# A nanobody against an archaeal nucleotidyltransferase domain, edit by edit

The starting design is a nanobody of 122 residues, set against a largely helical face of a polymerase beta nucleotidyltransferase domain-containing protein from Euryarchaeota.

Target sequence: MDKKRVLESIGFILDGFDEIDLAYVFGSFLKRDDFHDIDLAIHLCREKSPYERFKFSGKVARDLEEGVEPRMEFDVRILNYAPVYFQYEVISNGIVVLERDQENRIDFEAHLISEYLDLKHMYDRLDRAFLARA

Starting nanobody: EVQLLESGGGEVQPGGSLRLSCAASGSIFGVRYLSWYRQAPGKQREWVSTINYRGATYYAESVKGRFTISRDNAKNTLYLQMSSLRAEDTAVYYCARSESANWNRPSGVDYWGQGTLVTVKP

Folding the sequences together gives this model.
């Protein structure tokens, strides 16, 4: 399998969705030859209700399954509404396959790193408080 | 009703160039996928290249680096610039219009042109 060509086709298909302004491939596809599906995280430039999110991620997954050769299954997640911990894992370990504006991506990642570190600091403080009570 | 009409086919020597055009009867502005396909004698119709409504392009490996797809929305025309032509490029070339992500398969094509013959002499 030519992974570079697969990544190119993913980017081409995603380009056809106006709502997607940034996307990453991550997970086992990048690391192993025995993967079963492709993990994709997409970032949207507009808000969507939970029902709209479900329909949209489904349509993106179907379009990718139909257009990418060889045919593979896609696990499509919308990054905007995912926990900060997950978002951080994606930007740290993923490959960008679509970005409409590099400056916007850099700003997104910088803000996300700040949020991640704030959450980590807060949990460290809570853990210490719990241990002190014991 | 959408009509697609190809032109620009003809005979050419190996290594030569041709530019194909596909005129559309209606506006192609916002058409999600415009493609070229080709069919060699005795073979199945095969995908060659696609351009989306934003101008992003994708090519079959057999033509990558030699063919360039483009669109002119103001003229309602799709183009295929072919260079470094080889005998295996001899085929009837069809333009195609698709809204489906299946643009790379004949079953995903909504409208076909009539075709234009390209012959690369041995």
């Amino acid at each position: 399998m030519d992974k570079k060509r697969v990544l190119e086709s993913i980017g081409f298909i995603l380009d056809g969705f106006d709502e997607i302004d940034l996307a990453y491939v991550f997970g086992s596809f990048l690391k192993r030859d025995d993967f079963h599906d492709i993990d994709l995280a997409i970032h949207l430039c507009r808000e969507k209700s939970p029902y709209e999110r479900f329909k949209f991620s489904g349509k993106v997954a179907r379009d990718l399954e139909e257009g990418v050769e060889p045919r593979m299954e896609f696990d499509v997640r919308i990054l905007n509404y995912a926990p900060v911990y997950f978002q951080y894992e994606v930007i740290s370990n993923g490959i960008v396959v679509l970005e409409r504006d590099q400056e916007n991506r850099i700003d997104f990642e910088a803000h996300l790193i700040s949020e991640y570190l704030d959450l980590k600091h807060m949990y460290d403080r809570l853990d210490r408080a719990f241990l002190a009570r014991a | 009703e959408v009509q697609l009409l190809e032109s620009g086919g003809g005979e050419v020597q190996p290594g030569g160039s041709l530019r194909l055009s596909c005129a559309a009867s209606g506006s192609i502005f916002g058409v999600r996928y415009l493609s070229w396909y080709r069919q060699a004698p005795g073979k199945q119709r095969e995908w060659v290249s696609t351009i989306n409504y934003r101008g992003a392009t994708y090519y079959a490996e057999s033509v990558k680096g030699r063919f360039t797809i483009s669109r002119d929305n103001a003229k309602n025309t799709l183009y295929l610039q072919m260079s470094s032509l080889r005998a295996e490029d001899t085929a009837v070339y069809y333009c195609a219009r698709s809204e489906s992500a299946n643009w790379n398969r004949p079953s995903g094509v909504d409208y076909w042109g009539q075709g234009t013959l390209v012959t690369v002499k041995p």

All structures and outcomes here are computed rather than measured, so read each effect on binding as a prediction. Numbering runs sequentially along each chain and follows no antibody scheme.

All three binding loops, CDR1 to CDR3, touch the target. The binder's Tyr33, Thr50, Asn52, Ala56, Tyr58 and Trp103 gather around target Phe12. Nearby, binder Arg32, Arg54, Glu61 and Lys64 form salt bridges with target Asp63, Asp18, Arg5 and Glu8, respectively. This design is the first running best, and each candidate makes one edit to the running best of the moment.

## Tryptophan 103 to phenylalanine

Once phenylalanine replaces this CDR3 tryptophan, the predicted interaction stays about the same. Both side chains rest against target Phe12, so the smaller ring seems an adequate partner. Elsewhere, binder Glu61 comes near the similarly charged target Glu8. Trp103 stays.

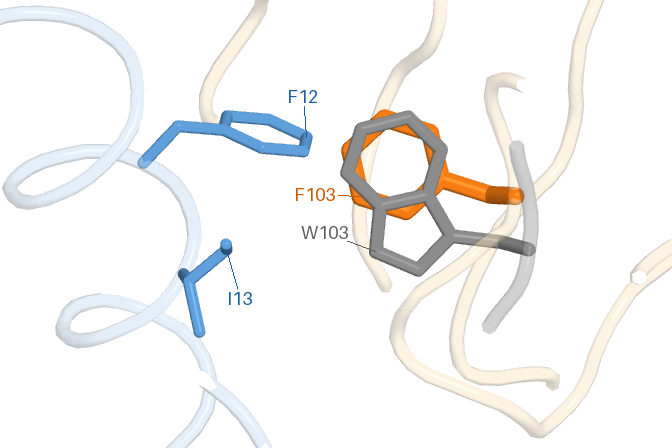
Tryptophan 103 to phenylalanine, with the old side chain gray, the new one orange, and target Phe12 and Ile13 blue. Throughout, dashed lines are the polar contacts of just the one model drawn; a bond that most other predictions lack is treated as absent in the text.

## Asparagine 102 to aspartate

For aspartate at 102, the computed verdict is strongly destabilizing for binding. Asn102, in CDR3, lies against target Glu66, whereas the candidate cannot be placed on the target with confidence. The two side chains are similar in shape, which suggests repulsion between the new negative charge and Glu66. The edit is dropped.

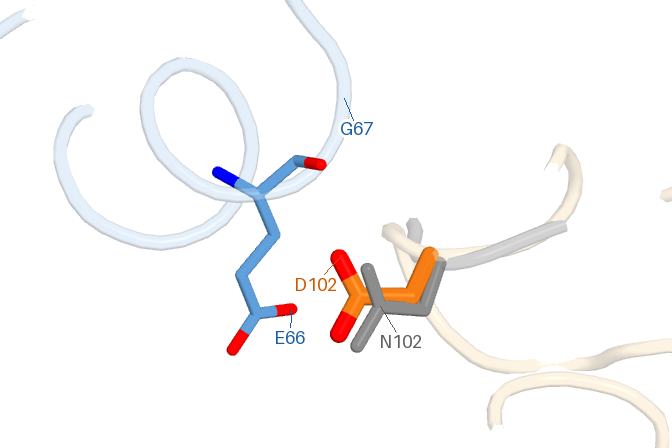
Asparagine 102 to aspartate, overlaid on the earlier pose beside target Glu66 and Gly67.

## Tryptophan 103 to methionine

The prediction places methionine at 103 far below the running best. Tryptophan contacts target Phe12, but with methionine no dependable arrangement of the complex emerges. Since phenylalanine is tolerated, this position probably needs a flat aromatic ring, for which a flexible hydrophobic chain is a poor substitute. Trp103 is retained.

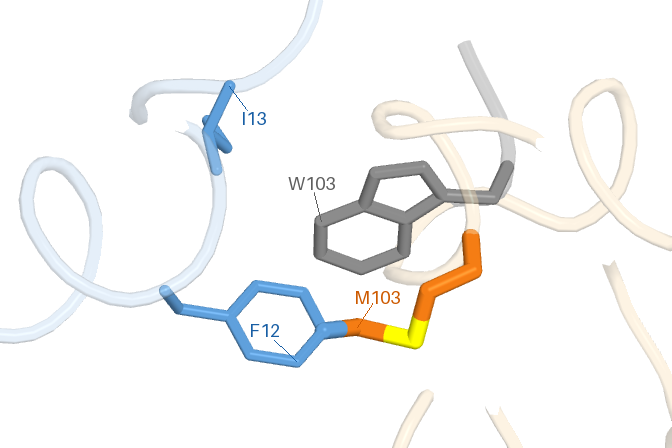
Tryptophan 103 to methionine, near target Phe12 and Ile13.

## Tyrosine 58 to phenylalanine

With phenylalanine at this CDR2 position, binding is expected to be greatly enhanced. Tyr58 lies along a target helix, touching Arg5, Ser9 and Phe12. Phe58 keeps those contacts and adds target Glu8. The edit removes only a hydroxyl, a group that is costly to bury without a hydrogen bond, so the bare ring may settle more comfortably against the helix. This candidate becomes the running best.

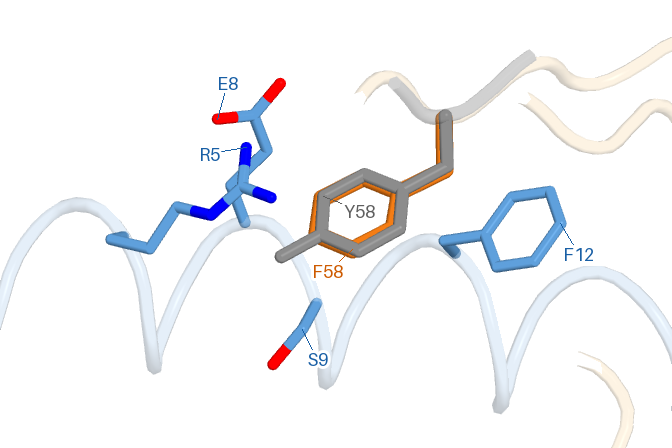
Tyrosine 58 to phenylalanine, alongside target Arg5, Glu8, Ser9 and Phe12.

## Phenylalanine 58 to arginine

Arginine at 58 makes modelled binding deteriorate sharply. Phe58 covers target Arg5, Glu8, Ser9 and Phe12, while the candidate has no reliable placement. Arginine could in principle pair with Glu8, but losing the ring and bringing a positive charge near Arg5 probably cost more. Phe58 stays.

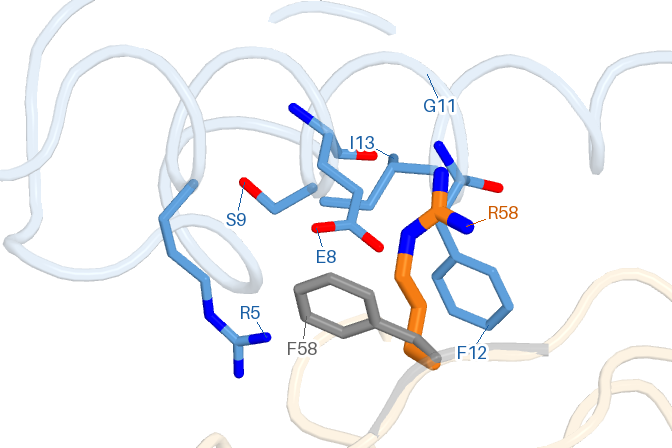
Phenylalanine 58 to arginine, overlaid on the earlier pose among target residues including Arg5, Glu8, Ser9 and Phe12.

## Arginine 105 to tyrosine

What tyrosine at 105 does to predicted binding is reduce it severely. In the running best, this CDR3 arginine forms a salt bridge with Glu69 in a target loop. After the edit, the nanobody's position is uncertain. A neutral ring presumably cannot replace a positive charge beside this acidic stretch, and Arg105 is kept.

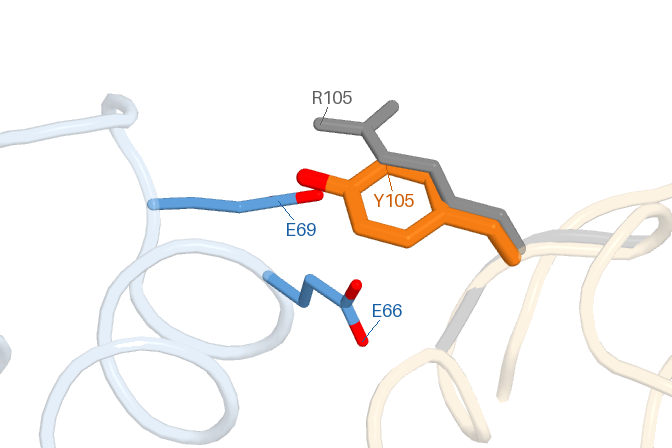
Arginine 105 to tyrosine, superimposed on the earlier pose with target Glu66 and Glu69.

## Arginine 54 to tyrosine

Once tyrosine is introduced at 54, the computed interaction weakens greatly. Arg54, in CDR2, rests on target Asp15, hydrogen bonds to its backbone, and forms salt bridges with both Asp15 and Asp18, despite the nearby target Arg100. The candidate yields no convincing complex. Lost charge pairing and an awkwardly bulky ring may both contribute. The edit is set aside.

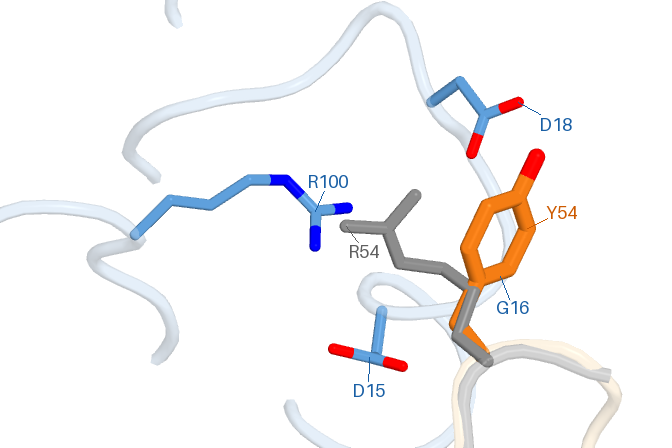
Arginine 54 to tyrosine, overlaid on the earlier pose with target Asp15, Gly16, Asp18 and Arg100.

## Serine 98 to isoleucine

Modelling puts isoleucine at 98 above the running best. Neither side chain touches the target consistently, so direct contacts do not explain the gain. Binder Trp103 does pick up a contact with target Gly67, and one possibility is that the larger, branched residue helps shape CDR3. Ile98 joins Phe58 in the new running best.

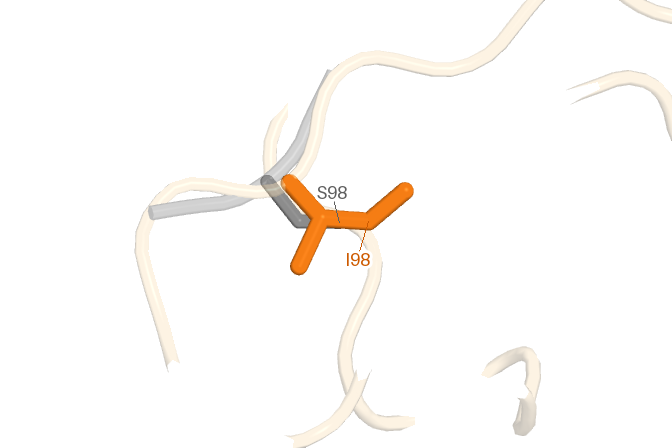
Serine 98 to isoleucine, with no target residue close enough to draw.

## Tyrosine 59 to phenylalanine

With phenylalanine at 59, predicted binding is roughly maintained. This CDR2 residue hydrogen bonds to target Arg5 through its own backbone, before and after the edit. That bond does not involve the hydroxyl, which likely explains why removing it matters so little here compared with position 58. Tyr59 remains.

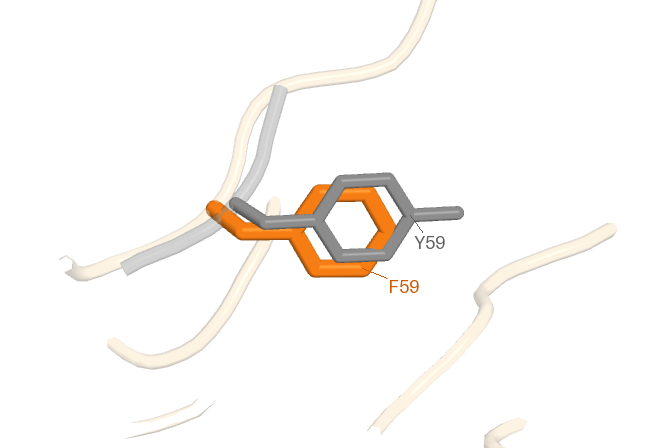
Tyrosine 59 to phenylalanine, with no target residue near enough to be shown.

## Phenylalanine 58 to leucine

Leucine at 58 makes computed binding decline relative to the running best. It still touches target Phe12 but gives up Arg5, Glu8 and Ser9. Hydrophobic character alone seems insufficient, as the broad ring spans a stretch of helix that leucine does not cover. Phe58 is retained.

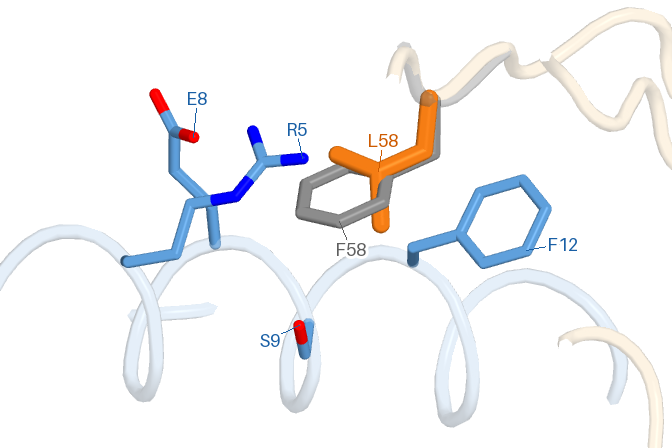
Phenylalanine 58 to leucine, facing target Arg5, Glu8, Ser9 and Phe12.

## Threonine 57 to serine

Serine at 57 does essentially nothing to predicted binding. Either residue at this CDR2 position only grazes target Phe12, so threonine's extra methyl group appears to add little. The running best keeps Thr57.

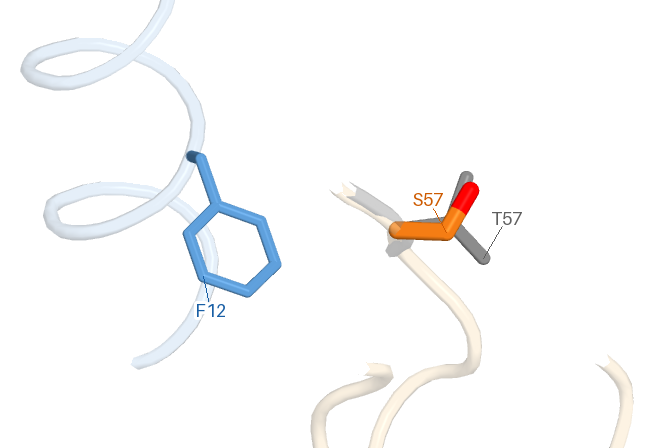
Threonine 57 to serine, near target Phe12.

## Arginine 32 to phenylalanine

Once phenylalanine takes this CDR1 position, the modelled interaction becomes far weaker. Arg32 forms a salt bridge with target Asp63 while sitting near the positive target Lys59, and the candidate finds no well-defined fit. Any relief from repulsion by Lys59 is apparently outweighed by losing the bridge or accommodating the ring. Arg32 stays.

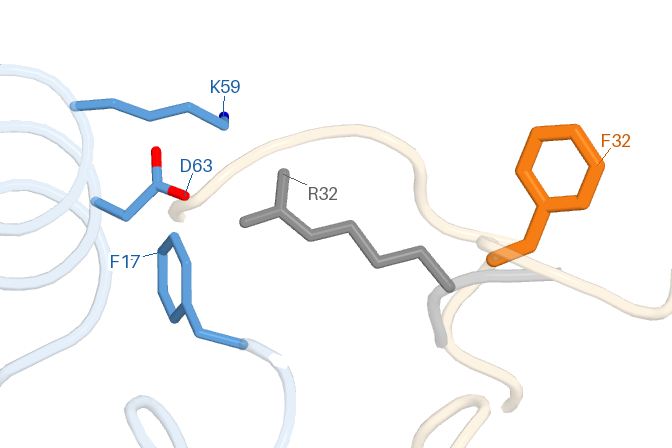
Arginine 32 to phenylalanine, superimposed on the earlier pose with target Phe17, Lys59 and Asp63.

## Asparagine 102 to alanine

For alanine at 102, the predicted verdict is stabilizing for binding. In the running best, Asn102 only brushes target Glu66, and alanine does the same. The visible difference is at binder Arg105, whose salt bridge moves from target Glu69 to Glu66. A small neutral residue may leave room for that pairing, whereas the aspartate tried earlier would repel Glu66. Ala102 is carried forward with Phe58 and Ile98.

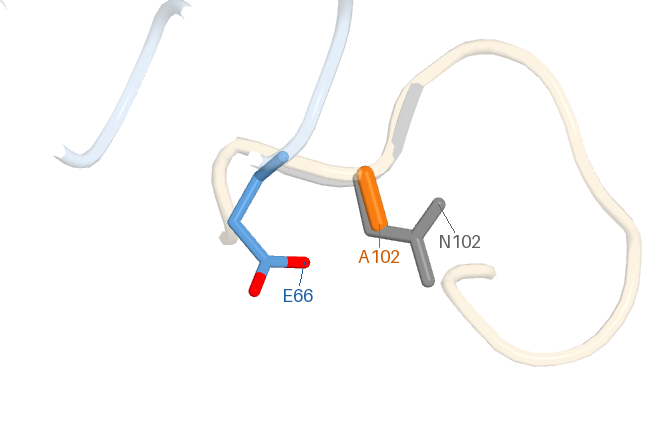
Asparagine 102 to alanine, beside target Glu66.

## Arginine 54 to serine

The prediction ranks serine at 54 below the running best. Serine makes a hydrogen bond to target Asp15, but arginine's packing on that residue and its salt bridge to target Asp18 are gone. Both neutral replacements fare worse than arginine, which points to a role for the charge. Serine's milder penalty may reflect an easier fit than tyrosine's, although the two are tried on different running bests. Arg54 is kept.

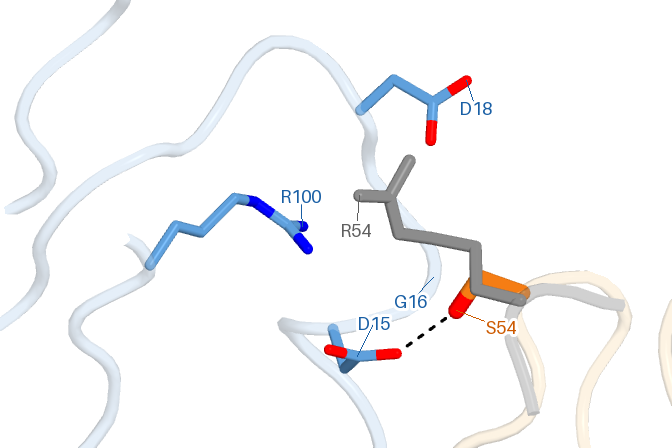
Arginine 54 to serine, with target Asp15, Gly16, Asp18 and Arg100.

## Asparagine 104 to glutamine

With glutamine at this CDR3 position, binding is expected to be reduced. The longer side chain preserves the hydrogen bond to the backbone of target Gly67 and adds packing against target Glu69. Meanwhile, binder Arg105 switches from target Glu66 back to Glu69. This reverses the shift seen with Ala102 and suggests that pairing with Glu66 is worth more than the added contact. Asn104 stays.

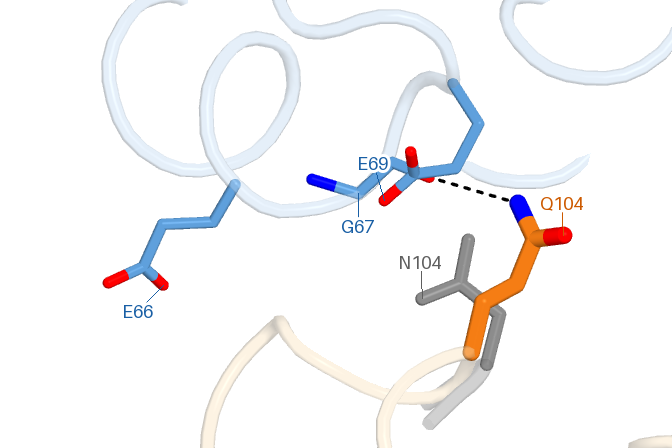
Asparagine 104 to glutamine, near target Glu66, Gly67 and Glu69.

## Alanine 56 to phenylalanine

Phenylalanine at 56 makes modelled binding worse than in the running best. The ring touches target Phe12 and Asp15, just as alanine does, while binder Tyr53 loses its packing against target Asp18. The extra bulk gains no new partner and may nudge CDR2 out of place. Ala56 is retained.

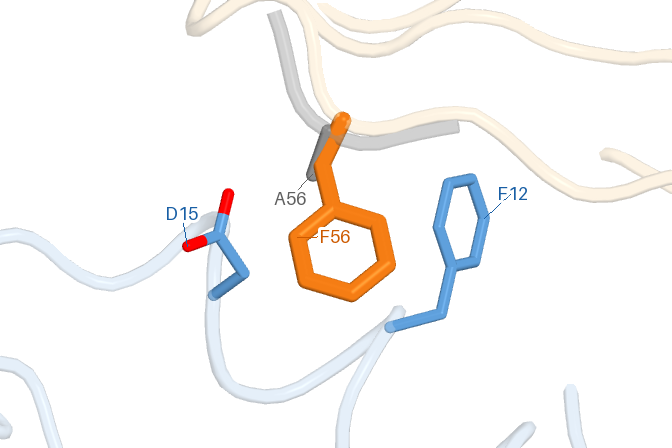
Alanine 56 to phenylalanine, against target Phe12 and Asp15.

## The resulting design

The best design overall combines tyrosine 58 to phenylalanine, serine 98 to isoleucine and asparagine 102 to alanine. It is predicted to bind far better than the start, and its interface is modelled with confidence.

Final nanobody: EVQLLESGGGEVQPGGSLRLSCAASGSIFGVRYLSWYRQAPGKQREWVSTINYRGATFYAESVKGRFTISRDNAKNTLYLQMSSLRAEDTAVYYCARIESAAWNRPSGVDYWGQGTLVTVKP

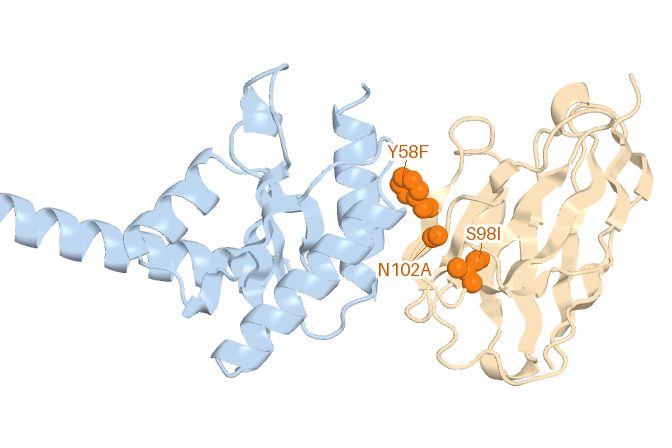
The final complex, with the target pale blue, the binder pale orange, and side chains that differ from the start as orange spheres.

## What this target wants from a binder

The predictions favor aromatic packing around target Phe12. At binder position 58, phenylalanine does better than tyrosine, leucine or arginine. At 103, tryptophan and phenylalanine serve about equally, while methionine fares far worse.

Around that center, they favor arginines facing the target's acidic residues: binder Arg32 with Asp63, Arg54 with Asp15 and Asp18, and Arg105 with Glu66. They also prefer alanine at binder positions 56 and 102, asparagine over glutamine at 104, and isoleucine over serine at 98, where the benefit seems indirect. The conservative edits at 57 and 59 make little difference.

The edits to avoid, by these predictions, are those that remove the ring at 58 or 103, neutralize one of the three arginines, add bulk at 56, or put a negative charge at 102 beside target Glu66.